# Mutating a nanobody against a UspA domain protein

Our target was a UspA domain-containing protein from Nonomuraea: MPLLVVGYDRHPAAQSALRTAAELADRLRARLLVLHVVDLEDYPIDPDAADWEAWAERAVSAERASAEALLAAHRLPWSFQVDHGEPGRRLLELAARHDALMIVIGVVRHEWGAHLLTGSVAKQLTRHTDRPVLLVPEQHPL

The starting nanobody, numbered sequentially like the target, was: QVQLVESGGGLVQAEGSLRLSCLVSGDIDSYIYMGWYRQAPGKQREFVARIIGTGRINYADSVRGRFTISKDNSKKTLYLQMGSLQPEDTAVYYCRLLWDQAYWGQGTQVTVSS

A model of the two together, with the target as the first chain:
Amino acid sequence: MPLLVVGYDRHPAAQSALRTAAELADRLRARLLVLHVVDLEDYPIDPDAADWEAWAERAVSAERASAEALLAAHRLPWSFQVDHGEPGRRLLELAARHDALMIVIGVVRHEWGAHLLTGSVAKQLTRHTDRPVLLVPEQHPL
Amino acid sequence: QVQLVESGGGLVQAEGSLRLSCLVSGDIDSYIYMGWYRQAPGKQREFVARIIGTGRINYADSVRGRFTISKDNSKKTLYLQMGSLQPEDTAVYYCRLLWDQAYWGQGTQVTVSS
């Protein structure tokens, strides 16, 4: 069964990417691996704060719940994973580990202008991937 | 699915040492944090120690200098080395991991006799 790896967070571009990946996976009879990458260095809460664990657990739960809600109408097999560090690197590593058919990520339209491969993640993927990368522009919900 | 199994608890005399183990049935090198908590009879569960995904380690003040948290990714095991144990360290110790969601182990009893 083919696998699509999807870079995901609750930002609208990533939500559009997940919806598109789900539609494509349905047509391909593929499964989804939804990867959320946390940047622990740019996380909005101090790791020494007393509430850090509770905040981190709520943040991960919110990302997972959002993905579940978007995929609720689909019957395709999917799973949710979390990692930390550089999103492009983690997507490449995960896709290679599972021999994914492709990697799917969202891109923000206003960054599309003079830099067609904008965004550090899109740039890293297109430079280093050995498999197809699908860039999905932000769009309205279907 | 991730499962956590603690071991290494038991009865020990004051000033003694124990090493707790938590076997993780998933990928241990891909996590937001992992840690140890404990619950003494009649008390709320309290934080003991954690490793954050960046490698940063935090300890509760009550155990700092006596306990050491570590992990061995090849054995998929989280450890808590407990030294200079006192009767107030008596509790059920729980392993916890945040990955795609939060997981708890079933706990292991540590009893420190005076």

All structures and outcomes here came from computation, not from laboratory measurement.

Step 1. We began with L98N in the nanobody's CDR3, where the leucine rested against the target's helical residues A56, E57 and V60. The mutation was predicted to destabilize the complex severely, so the starting design remained our baseline. No reliable binding pose emerged. Probably the polar amide could not replace leucine's hydrophobic packing.

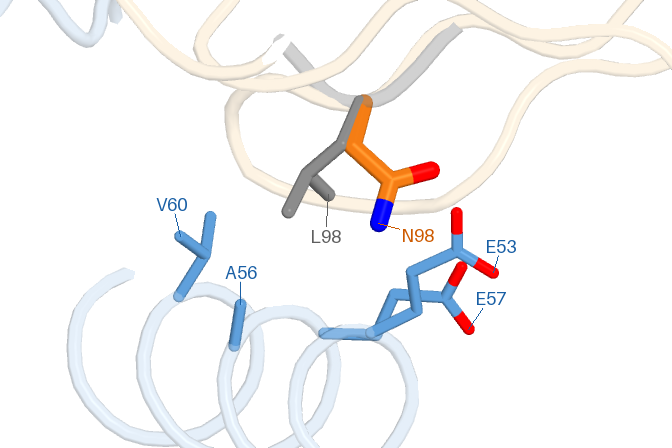
L98N laid onto the baseline pose near target A56, E57 and V60, with the old side chain gray, the new one orange and target residues blue. Here and below, any dashes link polar atoms that lie close in one sampled model; the text follows the consensus of the predictions, so the two can differ.

Step 2. In CDR2, I52V shortened an isoleucine that touched target P47 and W52. This was predicted to be neutral, and the baseline stood. Valine gave up P47 but still met W52, which suggests that the tryptophan contact mattered more.

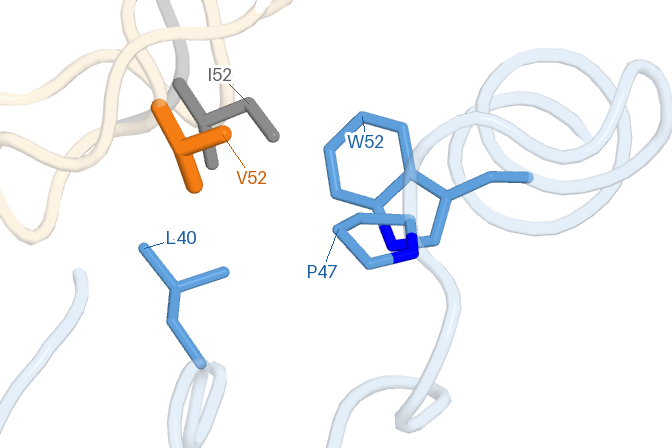
I52V beside target L40, P47 and W52.

Step 3. Next came I32L in CDR1, where isoleucine lay on the target's strand residues V38 and V82. The variant performed about like the baseline in silico and was not kept. Leucine held both contacts and also reached H84, so this patch apparently accepted either aliphatic shape.

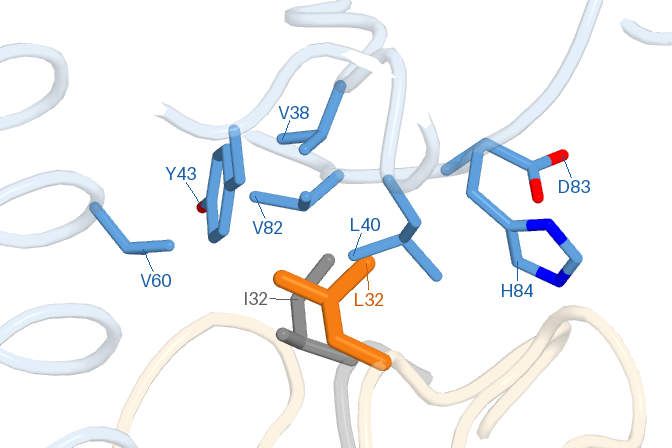
I32L among target residues including V38, V82 and H84.

Step 4. Back in CDR3, D100L replaced an aspartate that sat against target F80. It was expected to reduce affinity sharply and was dropped. The model could not place this variant with confidence. You might expect leucine to suit an aromatic neighbor, so the F80 contact did not explain the result. Perhaps the negative charge mattered.

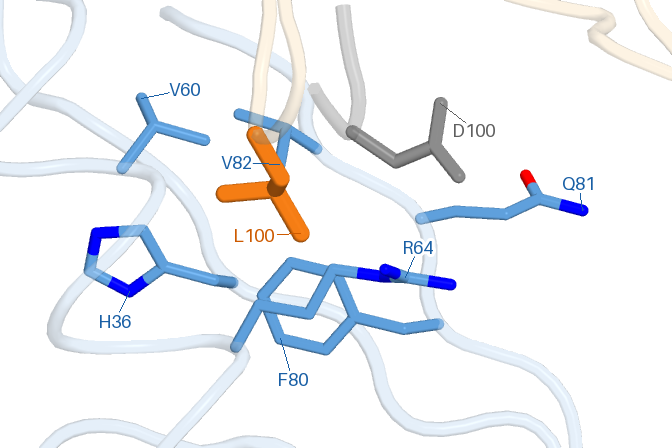
D100L laid onto the baseline pose near target R64, F80 and V82.

Step 5. G53L added a side chain to a CDR2 glycine whose backbone hydrogen-bonded to target H84. Predicted binding was essentially unchanged, and glycine stayed. The leucine touched target V38, L40, W52 and H84, but the hydrogen bond disappeared. The gain and the loss may have canceled.

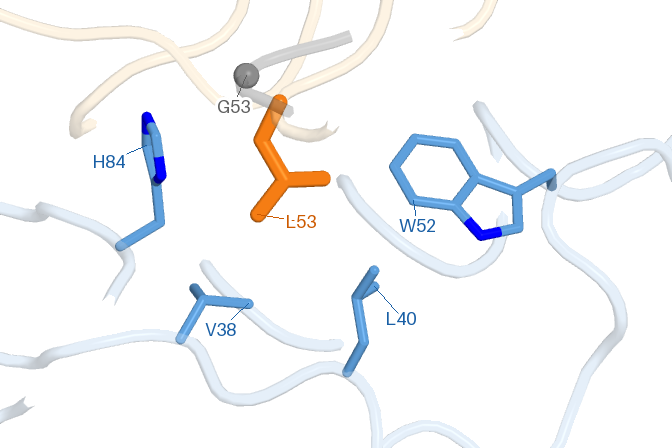
G53L with target V38, L40, W52 and H84.

Step 6. Y33K changed a CDR1 tyrosine that lay across target W52, E53 and E57 and hydrogen-bonded to E57. The variant underperformed badly in silico and was discarded. It gave no trustworthy pose. Although lysine could in principle pair with those glutamates, it probably could not stand in for the broad aromatic ring.

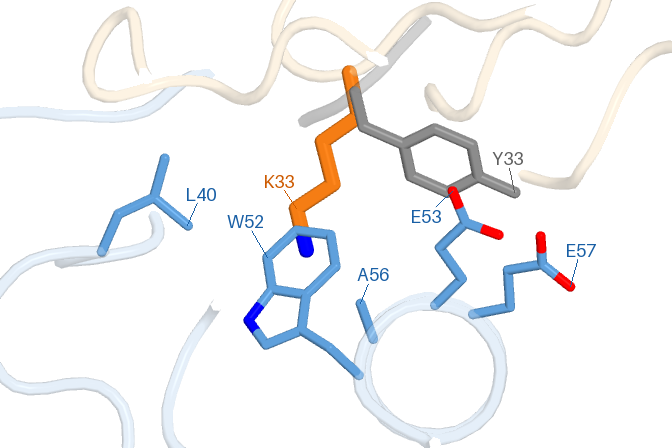
Y33K laid onto the baseline pose near target W52, E53 and E57.

Step 7. With L98I, the leucine on target A56, E57 and V60 became its isomer. This was predicted to diminish binding, so leucine remained. Isoleucine touched target E53 and E57, leaving A56 and V60. Elsewhere, the nanobody's R96 gained a salt bridge to target E53, while its Y33 and R50 lost hydrogen bonds. Branching closer to the backbone seemed to alter the fit against the helix.

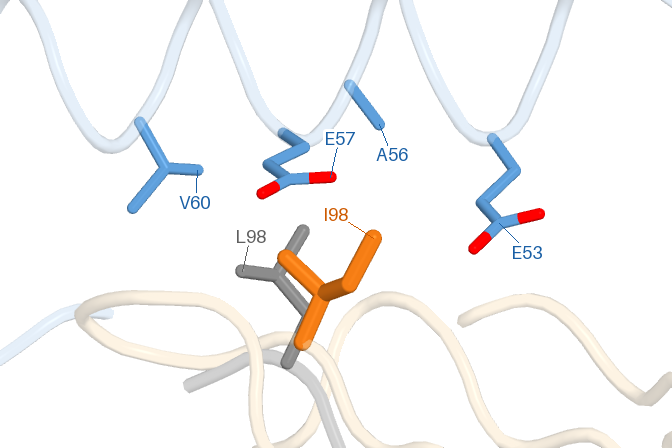
L98I against target E53, A56, E57 and V60.

Step 8. Here R56H and A102P came together. The CDR2 arginine touched target P47 and formed a salt bridge with D48, while the CDR3 alanine touched target E57. The pair was predicted to stabilize the complex and became the new baseline. Histidine still met P47 and now hydrogen-bonded to D48, and proline stayed against E57. Less flexible residues may have made those contacts at a lower cost, but we cannot credit either mutation alone.

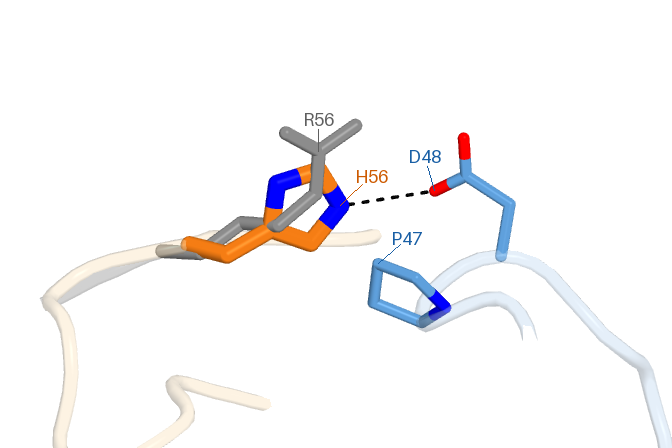
R56H beside target P47 and D48.

Step 9. Another pair followed, R50I and L98K. In CDR2, R50 leaned on target W52 and E53, formed a salt bridge with E53 and hydrogen-bonded to the P47 backbone. The nanobody's L98 touched target A56 and E57. Together the mutations were predicted to be strongly deleterious, and neither was kept. No dependable pose was found. Losing arginine's polar bonds, putting a charge at a hydrophobic position, or both could have been responsible.

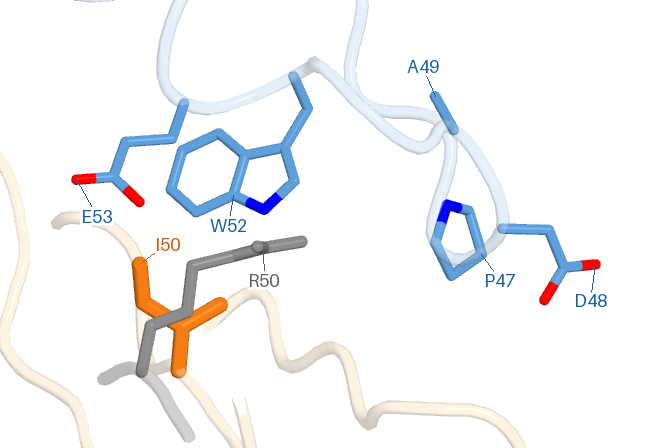
R50I near target P47, A49, W52 and E53.

Step 10. I52R put arginine in place of the isoleucine on target P47 and W52. The model predicted greatly diminished binding, and the baseline held. Arginine touched target I45 and W52 and hydrogen-bonded to the P44 backbone, but the nanobody's R50 and H56 lost their hydrogen bonds to P47 and D48. The long, charged side chain likely disturbed its neighbors' hold on this target loop.

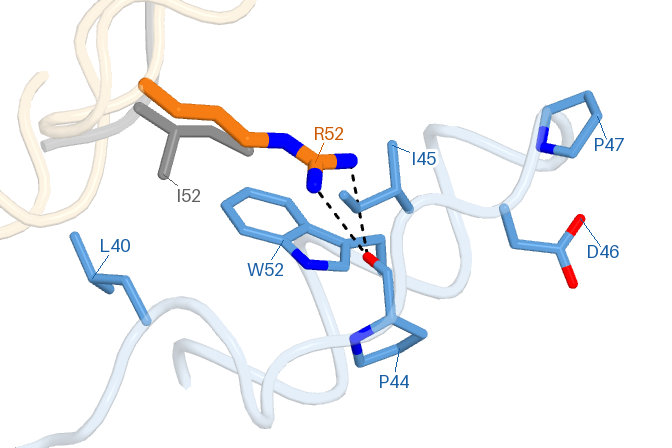
I52R with target P44, I45, P47 and W52.

Step 11. N58S altered a CDR2 asparagine that only grazed target P47 and D48. Expected to enhance affinity, it joined the baseline. Serine hydrogen-bonded to both D48 and the backbone of P47. Its shorter side chain presumably placed a hydroxyl at a distance that suited the loop.

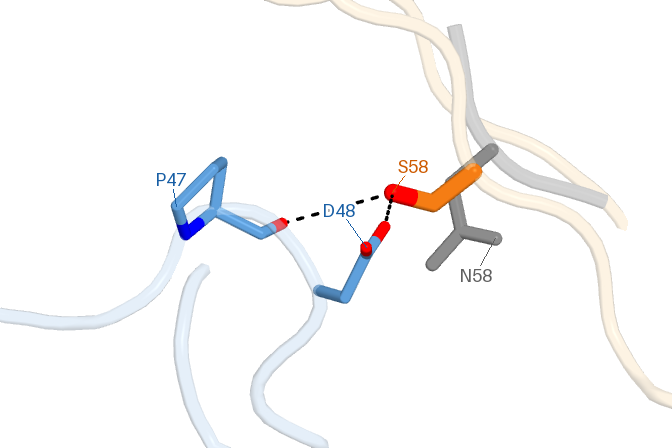
N58S beside target P47 and D48.

Step 12. We then had L98W with D100M. The leucine covered target A56, E57 and V60, and in this baseline the aspartate formed a salt bridge with target R64 besides touching F80. This variant underperformed by a wide margin in silico and was set aside. Tryptophan kept E57 and V60 but lost A56, methionine met only target Q81, and the nanobody's I32 came off target V38. Added bulk and the missing salt bridge were both plausible causes, which this step could not separate.

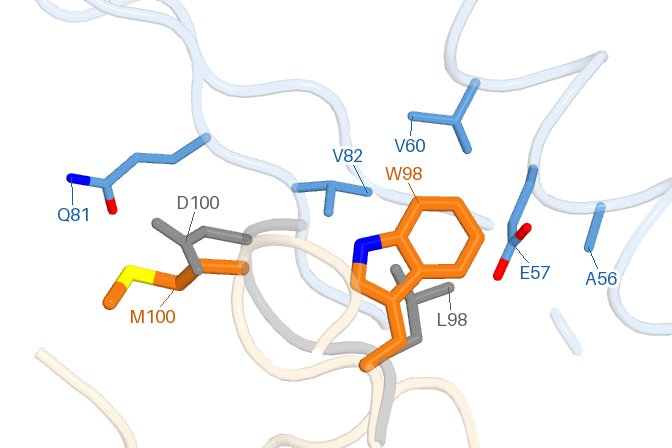
L98W and D100M near target A56, E57, V60 and Q81, with the old binder laid onto the new pose.

Step 13. W99S replaced a CDR3 tryptophan that rested on target Q81 and V82 and hydrogen-bonded to the V82 backbone. The mutation was predicted to boost binding and was carried forward. Serine scarcely reached target V60 and V82, but CDR1 changed partners. The nanobody's D29 gained a backbone hydrogen bond to target H84 and lost a salt bridge to target R97, while its S30 lost a hydrogen bond to target D83. Removing the large ring may have let CDR1 settle against the strand, though the contacts alone did not account for the gain.

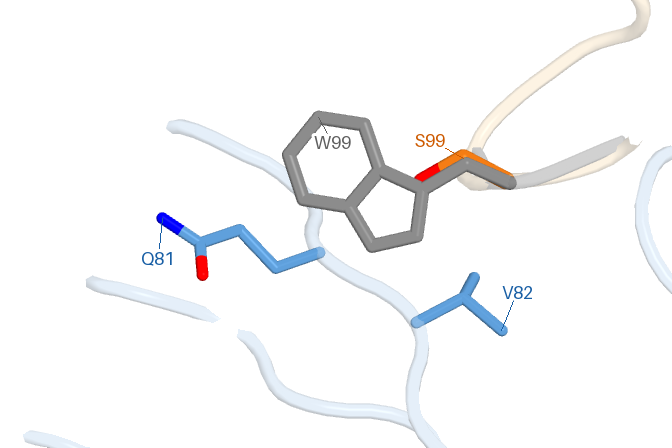
W99S beside target Q81 and V82.

Step 14. G53A added a methyl group to the CDR2 glycine, which by now only brushed target L40 and H84. It was predicted to be deleterious, so glycine was retained. Alanine pressed against H84, and the nanobody's D29 lost its backbone hydrogen bond to that residue. Size alone was an unlikely cause, since leucine had been neutral here. That earlier baseline, however, had no such D29 bond to lose.

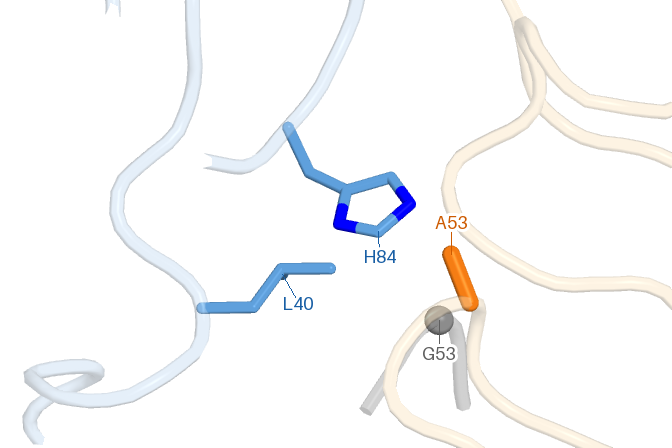
G53A near target L40 and H84.

Step 15. L98Y placed tyrosine where leucine met target A56, E57 and V60. The mutation was expected to reduce affinity and was not adopted. Tyrosine touched E57 and V60 and hydrogen-bonded to the E57 backbone, but lost A56. CDR1 reverted to its earlier bonds, and the nanobody's F47 and R50 lost contacts with target E53 and A49, respectively. Like isoleucine and tryptophan, tyrosine apparently could not reproduce leucine's fit on the helix.

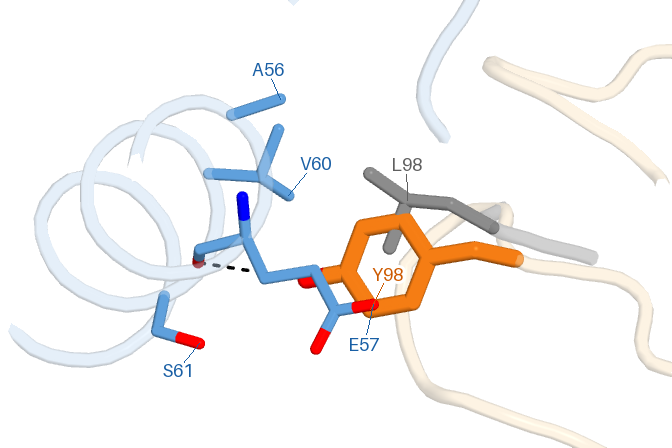
L98Y against target A56, E57, V60 and S61.

The best design overall was the one from step 13, carrying R56H, N58S, W99S and A102P. It far outperformed the starting nanobody in silico, and its interface was modeled with confidence.

Its sequence was: QVQLVESGGGLVQAEGSLRLSCLVSGDIDSYIYMGWYRQAPGKQREFVARIIGTGHISYADSVRGRFTISKDNSKKTLYLQMGSLQPEDTAVYYCRLLSDQPYWGQGTQVTVSS

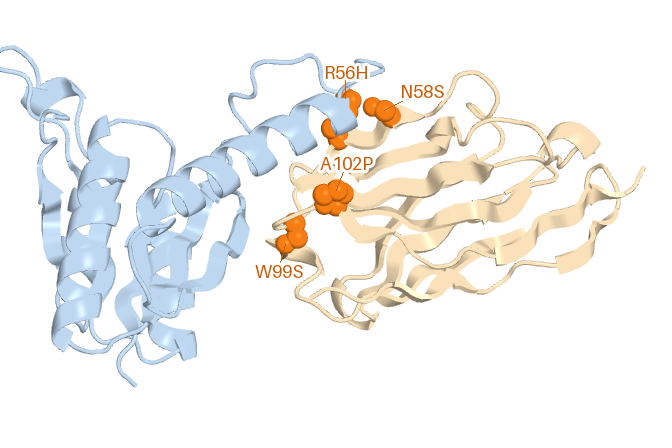
The final complex, with the target pale blue, the nanobody pale orange and the mutated side chains as orange spheres.

So what did this target want from a binder? On its helix, the predictions favored an aromatic residue at nanobody position 33 and specifically leucine at 98. The nanobody's R50 and R96 paired with the helix's E53 and E57, and its D100 with R64. The case for these charges was less direct, since R50 was never mutated alone and R96 was never mutated at all.

At the target's P47 and D48 loop, the predictions favored a compact hydrophobic residue at nanobody position 52 and a small hydrogen-bonding serine at 58. Histidine at 56 was favored in combination with proline at 102. Along the target's strands, the models accepted isoleucine or leucine at nanobody position 32 and preferred serine to tryptophan at 99. Glycine at 53 appeared to leave target H84 free to bond with the CDR1 backbone.

The predictions argued against replacing the nanobody's L98, putting a positive charge at 33 or 52, or making position 100 hydrophobic. They also favored judging each mutation across the whole interface, because a new local contact often came with losses elsewhere.